Target, a CinA C-terminal domain-containing protein from Robiginitomaculaceae: MSQNMLAEIFSLSAKLLKTATEQGQTIATAESCTGGLIGAAITSAPGSSTAFRGGIIAYHNDIKIEQLAVDPAIIAEFGAVSGPVAEQMASGCLNKLGVDIAVSVTGVAGPGGGSAEKPVGTVWMGVATRQGVYSAKHFFDGMDRNKVRDHTCLAALKALLAELDQTS

Starting design, a 77-residue minibinder: MDELEELREAIRKRKNVSLEELTYEPDRQRLKVKVSKDPSDKDDDGRRIVIEQRPVGDESPSELVRRAAKVLLRLLQ

Co-folded model of the target and the binder:
Amino acid sequence: MSQNMLAEIFSLSAKLLKTATEQGQTIATAESCTGGLIGAAITSAPGSSTAFRGGIIAYHNDIKIEQLAVDPAIIAEFGAVSGPVAEQMASGCLNKLGVDIAVSVTGVAGPGGGSAEKPVGTVWMGVATRQGVYSAKHFFDGMDRNKVRDHTCLAALKALLAELDQTS
Amino acid sequence: MDELEELREAIRKRKNVSLEELTYEPDRQRLKVKVSKDPSDKDDDGRRIVIEQRPVGDESPSELVRRAAKVLLRLLQ
Repeated sequence: MSQNMLAEIFSLSAKLLKTATEQGQTIATAESCTGGLIGAAITSAPGSSTAFRGGIIAYHNDIKIEQLAVDPAIIAEFGAVSGPVAEQMASGCLNKLGVDIAVSVTGVAGPGGGSAEKPVGTVWMGVATRQGVYSAKHFFDGMDRNKVRDHTCLAALKALLAELDQTS
Repeated sequence: MDELEELREAIRKRKNVSLEELTYEPDRQRLKVKVSKDPSDKDDDGRRIVIEQRPVGDESPSELVRRAAKVLLRLLQ
């Protein structure tokens, strides 16, 4: 991770927690390809337990199904790296951890595991609130495994902040 | 629609960003956005971001674009 990216991640984490705490909002994460990087970034800020409730590392599909209530039929139809799965991961996380906002990520960090339809650098992100859930696909073209994971972390922090800017 | 044009102009004001696609596809209920960042930024050479979003609940196309704009513009900061 570059020095500039690390500083941006820590700055965003501090802002996220300050904003969430001021609004009385709680957040949680459901991570696959990032392996816990988003939770680690959030908890790097002092006082994180006020707003951050926790996260689930759903690396294998069974964890997505069992802990996040992801429908196995949706995984079979669309694959684990998909909009529908990212949405269900985020909704499952929101409900299971009882938070106001949940973010999920599922993707192909590489160097293997890509296909023509879902090349290395494909990451689906889900965001769930009590108002509903949406997903977005990011494509981090030309990035190695570490950069895909780091940029996914950055995108997730920005998405959480954007949701806090919309609440109340 | 006006919200799509507002988003287009907001993206175009960003230095270091080129807008490659901004399309709402009504038959697929899908907003697509493709942007690339300036290749001269040596710390951020993974430069294409493609975002595809669908409506939440009963969200109208205008509501989708407004919600997506907030997320995208923050991602481009």

The site combines a target strand running through Y134–F140 with the neighbouring helix that carries A155, K158 and L161. The binder sets its third strand against the former and its second helix against the latter, with salt bridges from D45, E52, R54 and R74 to target K147, K137, E87 and D165, respectively. Nothing here is measured in a lab: every structure and outcome is a computed prediction.

The first mutant combines D45E and E52L, and the predicted effect on binding is a large improvement. E45 keeps the salt bridge to target K147 and also reaches M143. L52 trades the bridge to target K137 for packing on W124 and a backbone hydrogen bond with S135. The binder shifts, with R48 and V50 pairing backbone to backbone with target F139 and K137. This longer strand pairing plausibly explains the gain, and both swaps enter the working design.

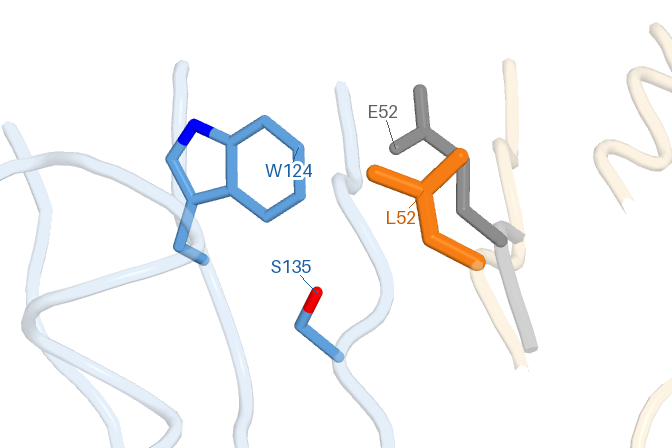
E52L by target W124 and S135, with the old binder overlaid on the new pose (old side chain gray, new orange, target blue). These views use one predicted model apiece and draw its polar contacts as dashes; only those that persist from model to model count as bonds in the text.

Bearing R47D and L52Q, the binder is predicted to bind much less strongly. D47 escapes arginine's repulsion from target K158 but finds no lasting partner. Polar Q52 only grazes target W124 and S135, suggesting that this spot prefers a hydrophobic group.

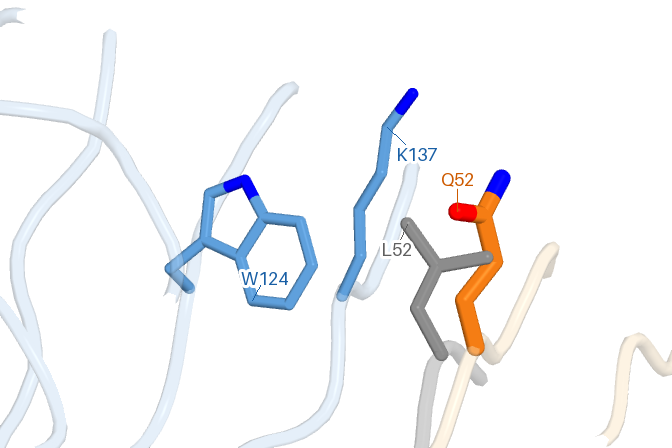
L52Q by target W124 and K137, with the old binder overlaid on the new pose.

Introduced together, E45A and R48K sharply loosen modelled binding. K48 keeps the backbone bond to target F139 but no longer packs against it, and alanine has neither the charge for target K147 nor the reach for M143.

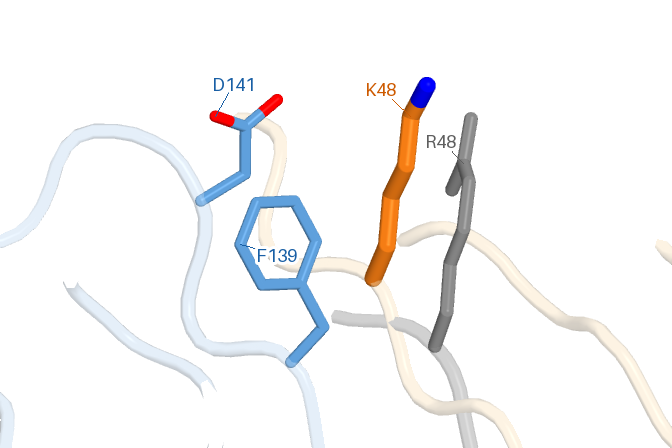
R48K by target F139 and D141.

The computed effect of I49L with I51M is a large reduction. L49 still rests on target H138, and position 51 remains marginal. However, L52 loses its backbone bond to target S135, so the β-branched isoleucines may help hold the strand in shape.

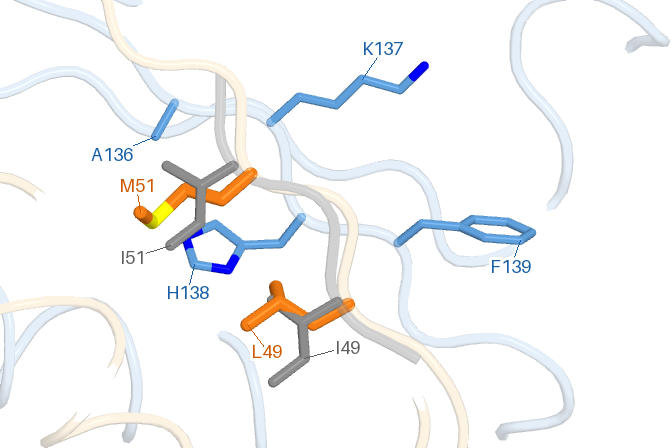
I49L and I51M by target A136, K137, H138 and F139, with the old binder overlaid on the new pose.

With L52I and Q77K, predicted binding is far weaker, and the binder can no longer be placed reliably. Isoleucine changes the shape offered to target W124, while lysine puts a positive charge where Q77 hydrogen-bonds through the backbone to target K158. Either could be responsible.

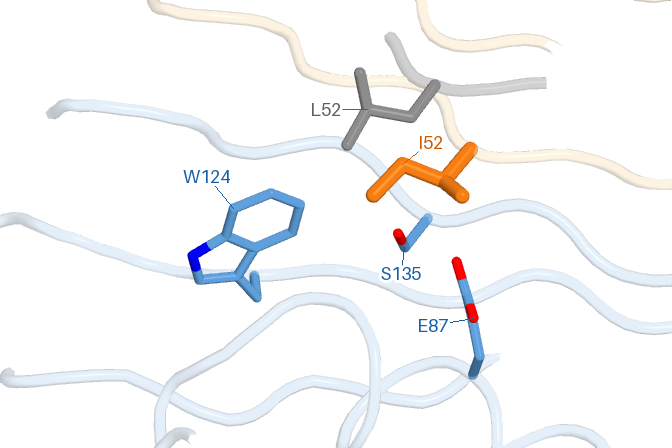
L52I by target E87, W124 and S135.

Q53I and L75T greatly loosen modelled binding, again leaving the complex uncertain. In the working design, Q53 lies against target Y134 and L75 against H138 and A155. Small, polar threonine probably covers that second patch poorly.

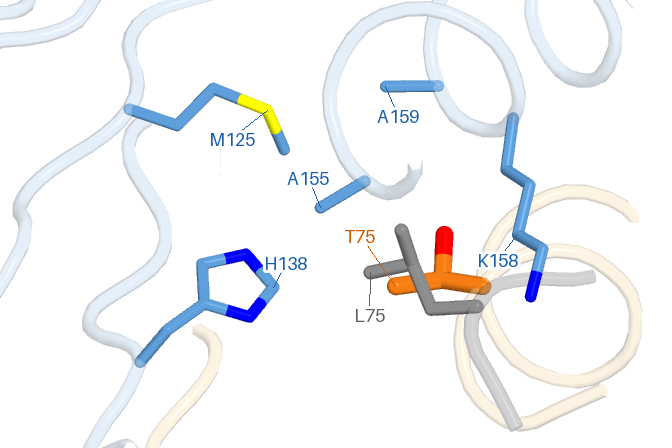
L75T by target M125, H138, A155, K158 and A159, with the mutant overlaid on the earlier pose.

For R47S with Q53R, the predicted effect is a steep drop. S47 meets target F140, and R53 adds a salt bridge to E163 while staying on Y134. But L75 comes away from target H138 and A155, a loss that may outweigh the new contacts.

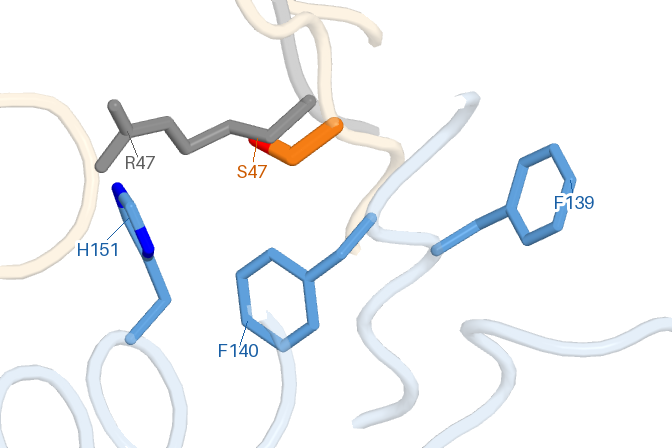
R47S by target F139, F140 and H151.

Carrying R54K and K70T, the binder is expected to bind far more weakly, with no dependable placement. The swaps alter the salt-bridge partner of target E87 and shorten the side chain lying on target Q166; their effects cannot be separated.

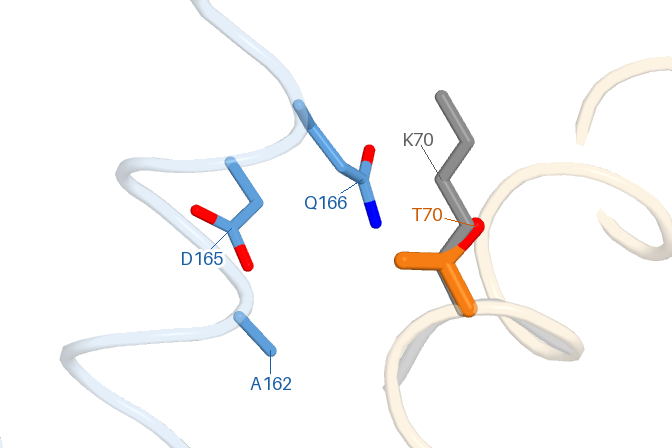
K70T by target A162, D165 and Q166.

R67L and L75I markedly weaken computed binding. L67 preserves arginine's contacts with target Q166, whereas I75 holds H138 but loses A155. Farther off, E45 leaves target M143 and K147, and R48 loses its backbone bond to F139, as though that end of the interface has lifted.

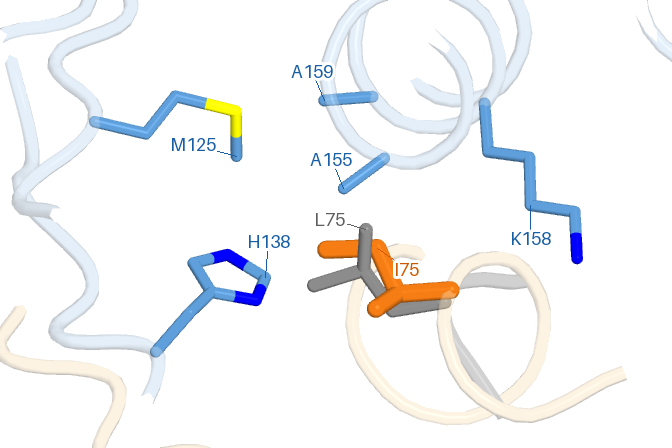
L75I by target M125, H138, A155, K158 and A159.

The predicted effect of I51V with L52F is about neutral. V51 settles against target Y134, and F52 reproduces leucine's packing on W124 and backbone bond to S135. An aromatic ring seems to fit here, but the working design stays as it is.

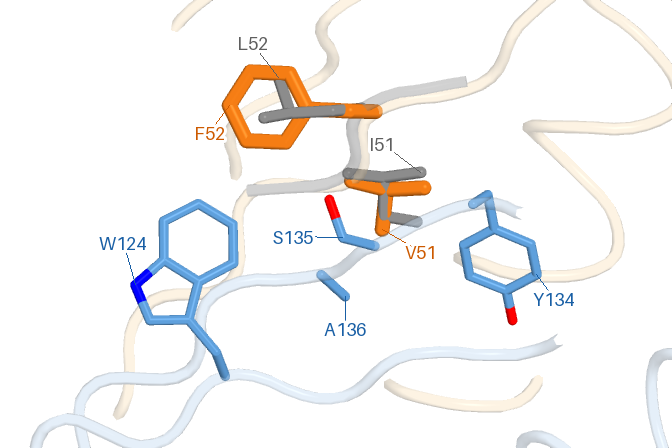
I51V and L52F by target W124, Y134, S135 and A136.

With R47N and V50I, the binder is modelled as binding much less tightly. N47 merely brushes target F140, and I50 loses valine's backbone bond to target K137, a gap in the strand pairing that may account for the drop.

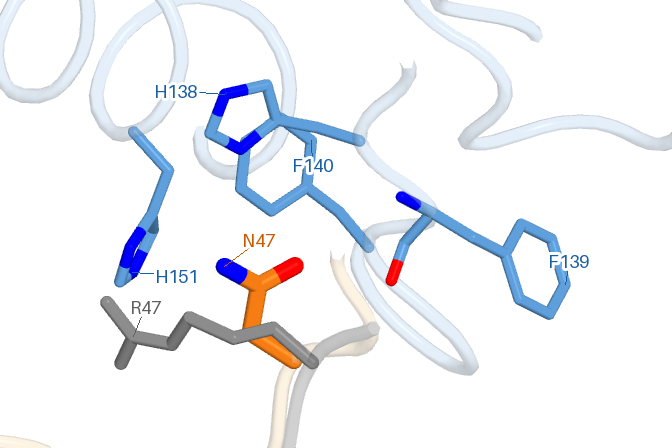
R47N by target H138, F139, F140 and H151.

D44L and K70N severely loosen predicted binding, and no convincing complex emerges. D44 has no stable target contact to lose, though leucine could disturb its loop. This is another shortening of K70 that fares badly, again with a second swap clouding the cause.

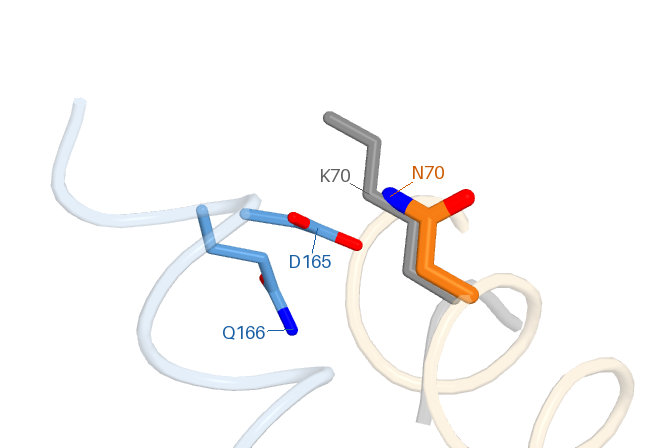
K70N by target D165 and Q166.

The computed effect of R47V with Q77M is a large reduction. V47 packs on target F140, but M77 gives up the hydrogen bond to K158, and L75 slips off H138. Removing R47's apparent charge clash has brought no net benefit in any pairing tried.

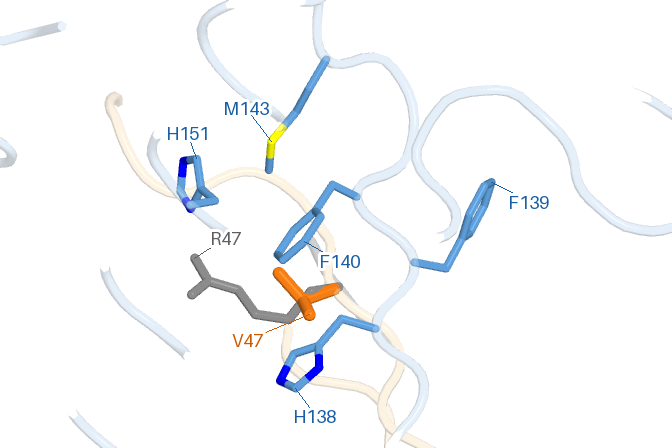
R47V by target H138, F139, F140, M143 and H151.

Bearing V50E and Q53M, the binder is predicted to bind more strongly, and both swaps join the working design. E50 retains the backbone bond to target K137, M53 stays on Y134, and E45 adds packing on K147. These small differences do not settle the reason. Glutamate may complement the nearby lysine, although no salt bridge appears, and methionine may suit the tyrosine ring better.

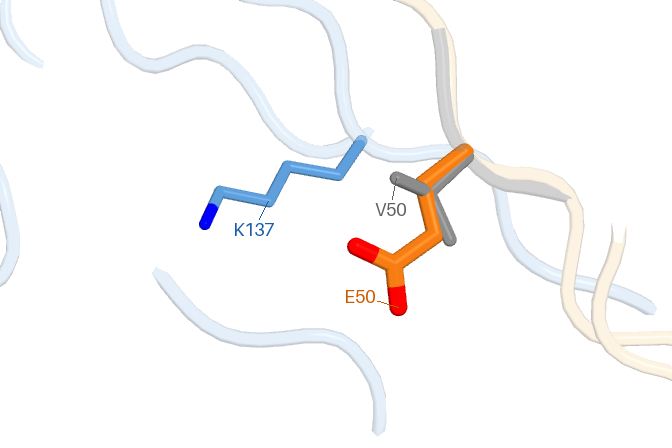
V50E by target K137.

I51K and L75A drastically weaken modelled binding, leaving the binder's position unresolved. Lysine adds charge where I51 only skims the target strand, and alanine removes most of the side chain that covers target H138 and A155.

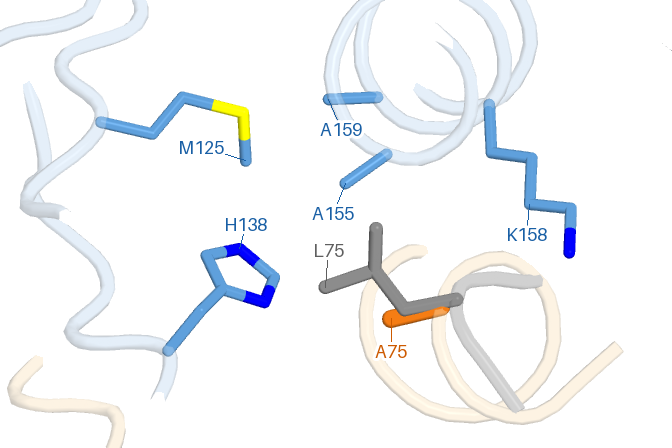
L75A by target M125, H138, A155, K158 and A159, with the mutant overlaid on the earlier pose.

For G46P with R74H, the predicted effect is an improvement, and both are kept. Where glycine makes only glancing contact, P46 packs on target D141 and forms a backbone bond with it, perhaps stiffening the loop too. H74 stays on target L161 and A162, replaces the D165 salt bridge with a hydrogen bond and packing, and removes a positive charge near K15. Binder K70 moves from target Q166 to D165.

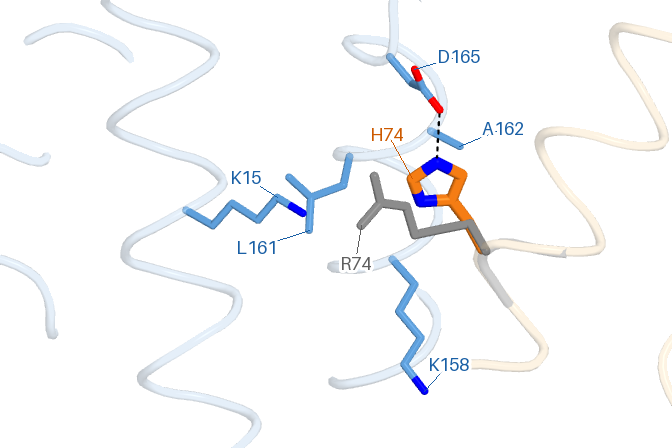
R74H by target K15, K158, L161, A162 and D165.

With L52F and V56R, the binder is expected to bind less strongly. F52 again matches leucine's contacts, and R56 stays on target Q131 while gaining a salt bridge to E163. However, K70 loses its hydrogen bonds to the backbone of target D165 and T167. The earlier tolerance of F52 points tentatively to R56.

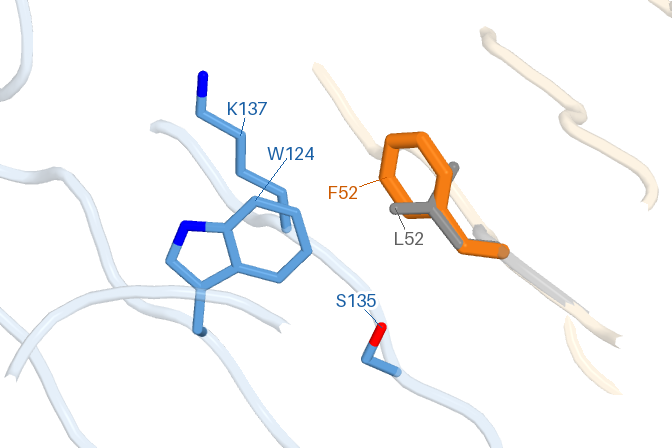
L52F by target W124, S135 and K137.

M53R and V56L greatly loosen predicted binding. R53 still lies on target Y134, and L56 touches G132 as well as Q131. Yet K70 and H74 both stop packing on target D165, and K70 loses its bond to T167, suggesting that these swaps unsettle the binder's helix.

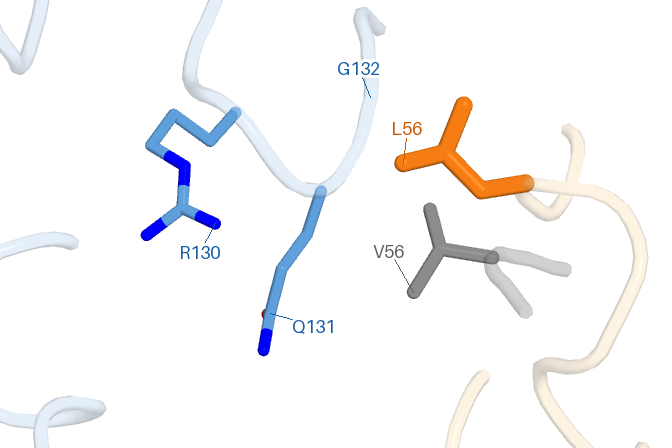
V56L by target R130, Q131 and G132.

The best design overall carries D45E, G46P, V50E, E52L, Q53M and R74H. Its modelled interface is confident, and it is predicted to bind far better than the start.

Final design: MDELEELREAIRKRKNVSLEELTYEPDRQRLKVKVSKDPSDKDDEPRRIEILMRPVGDESPSELVRRAAKVLLHLLQ

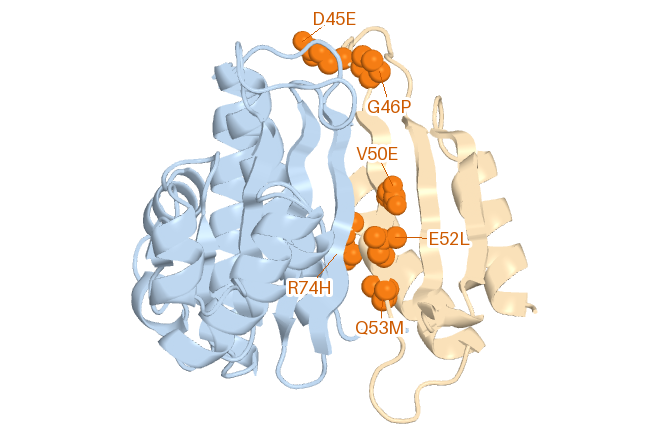
The final complex, with the target pale blue, the binder pale orange and the changed side chains as orange spheres.

The predictions favor a binder that pairs along the target strand, with backbone bonds from binder positions 46, 48, 50 and 52 to target D141, F139, K137 and S135. Along that stretch they favor proline at 46, isoleucine at 49 against target H138, glutamate at 50, leucine or possibly phenylalanine at 52 against W124, and methionine at 53 against Y134. Charges flank it, with binder E45 meeting target K147, R48 meeting D141 and R54 meeting E87.

On the binder's helix, they favor leucine at 75, nestled among target M125, H138, A155 and A159, with histidine at 74 and lysine at 70 engaging D165. Just beyond it, Q77 bonds to target K158.

Because every swap comes paired, the cautions are provisional. Avoid smaller or β-branched residues at binder position 75, shorter ones at 70, arginine at 53, and glutamine or isoleucine at 52. Keep R47 despite its proximity to target K158, since it packs on F140 and M143 in the final model. Be wary of a new salt bridge to target E163, which in these models comes with lost contacts along the binder's helix.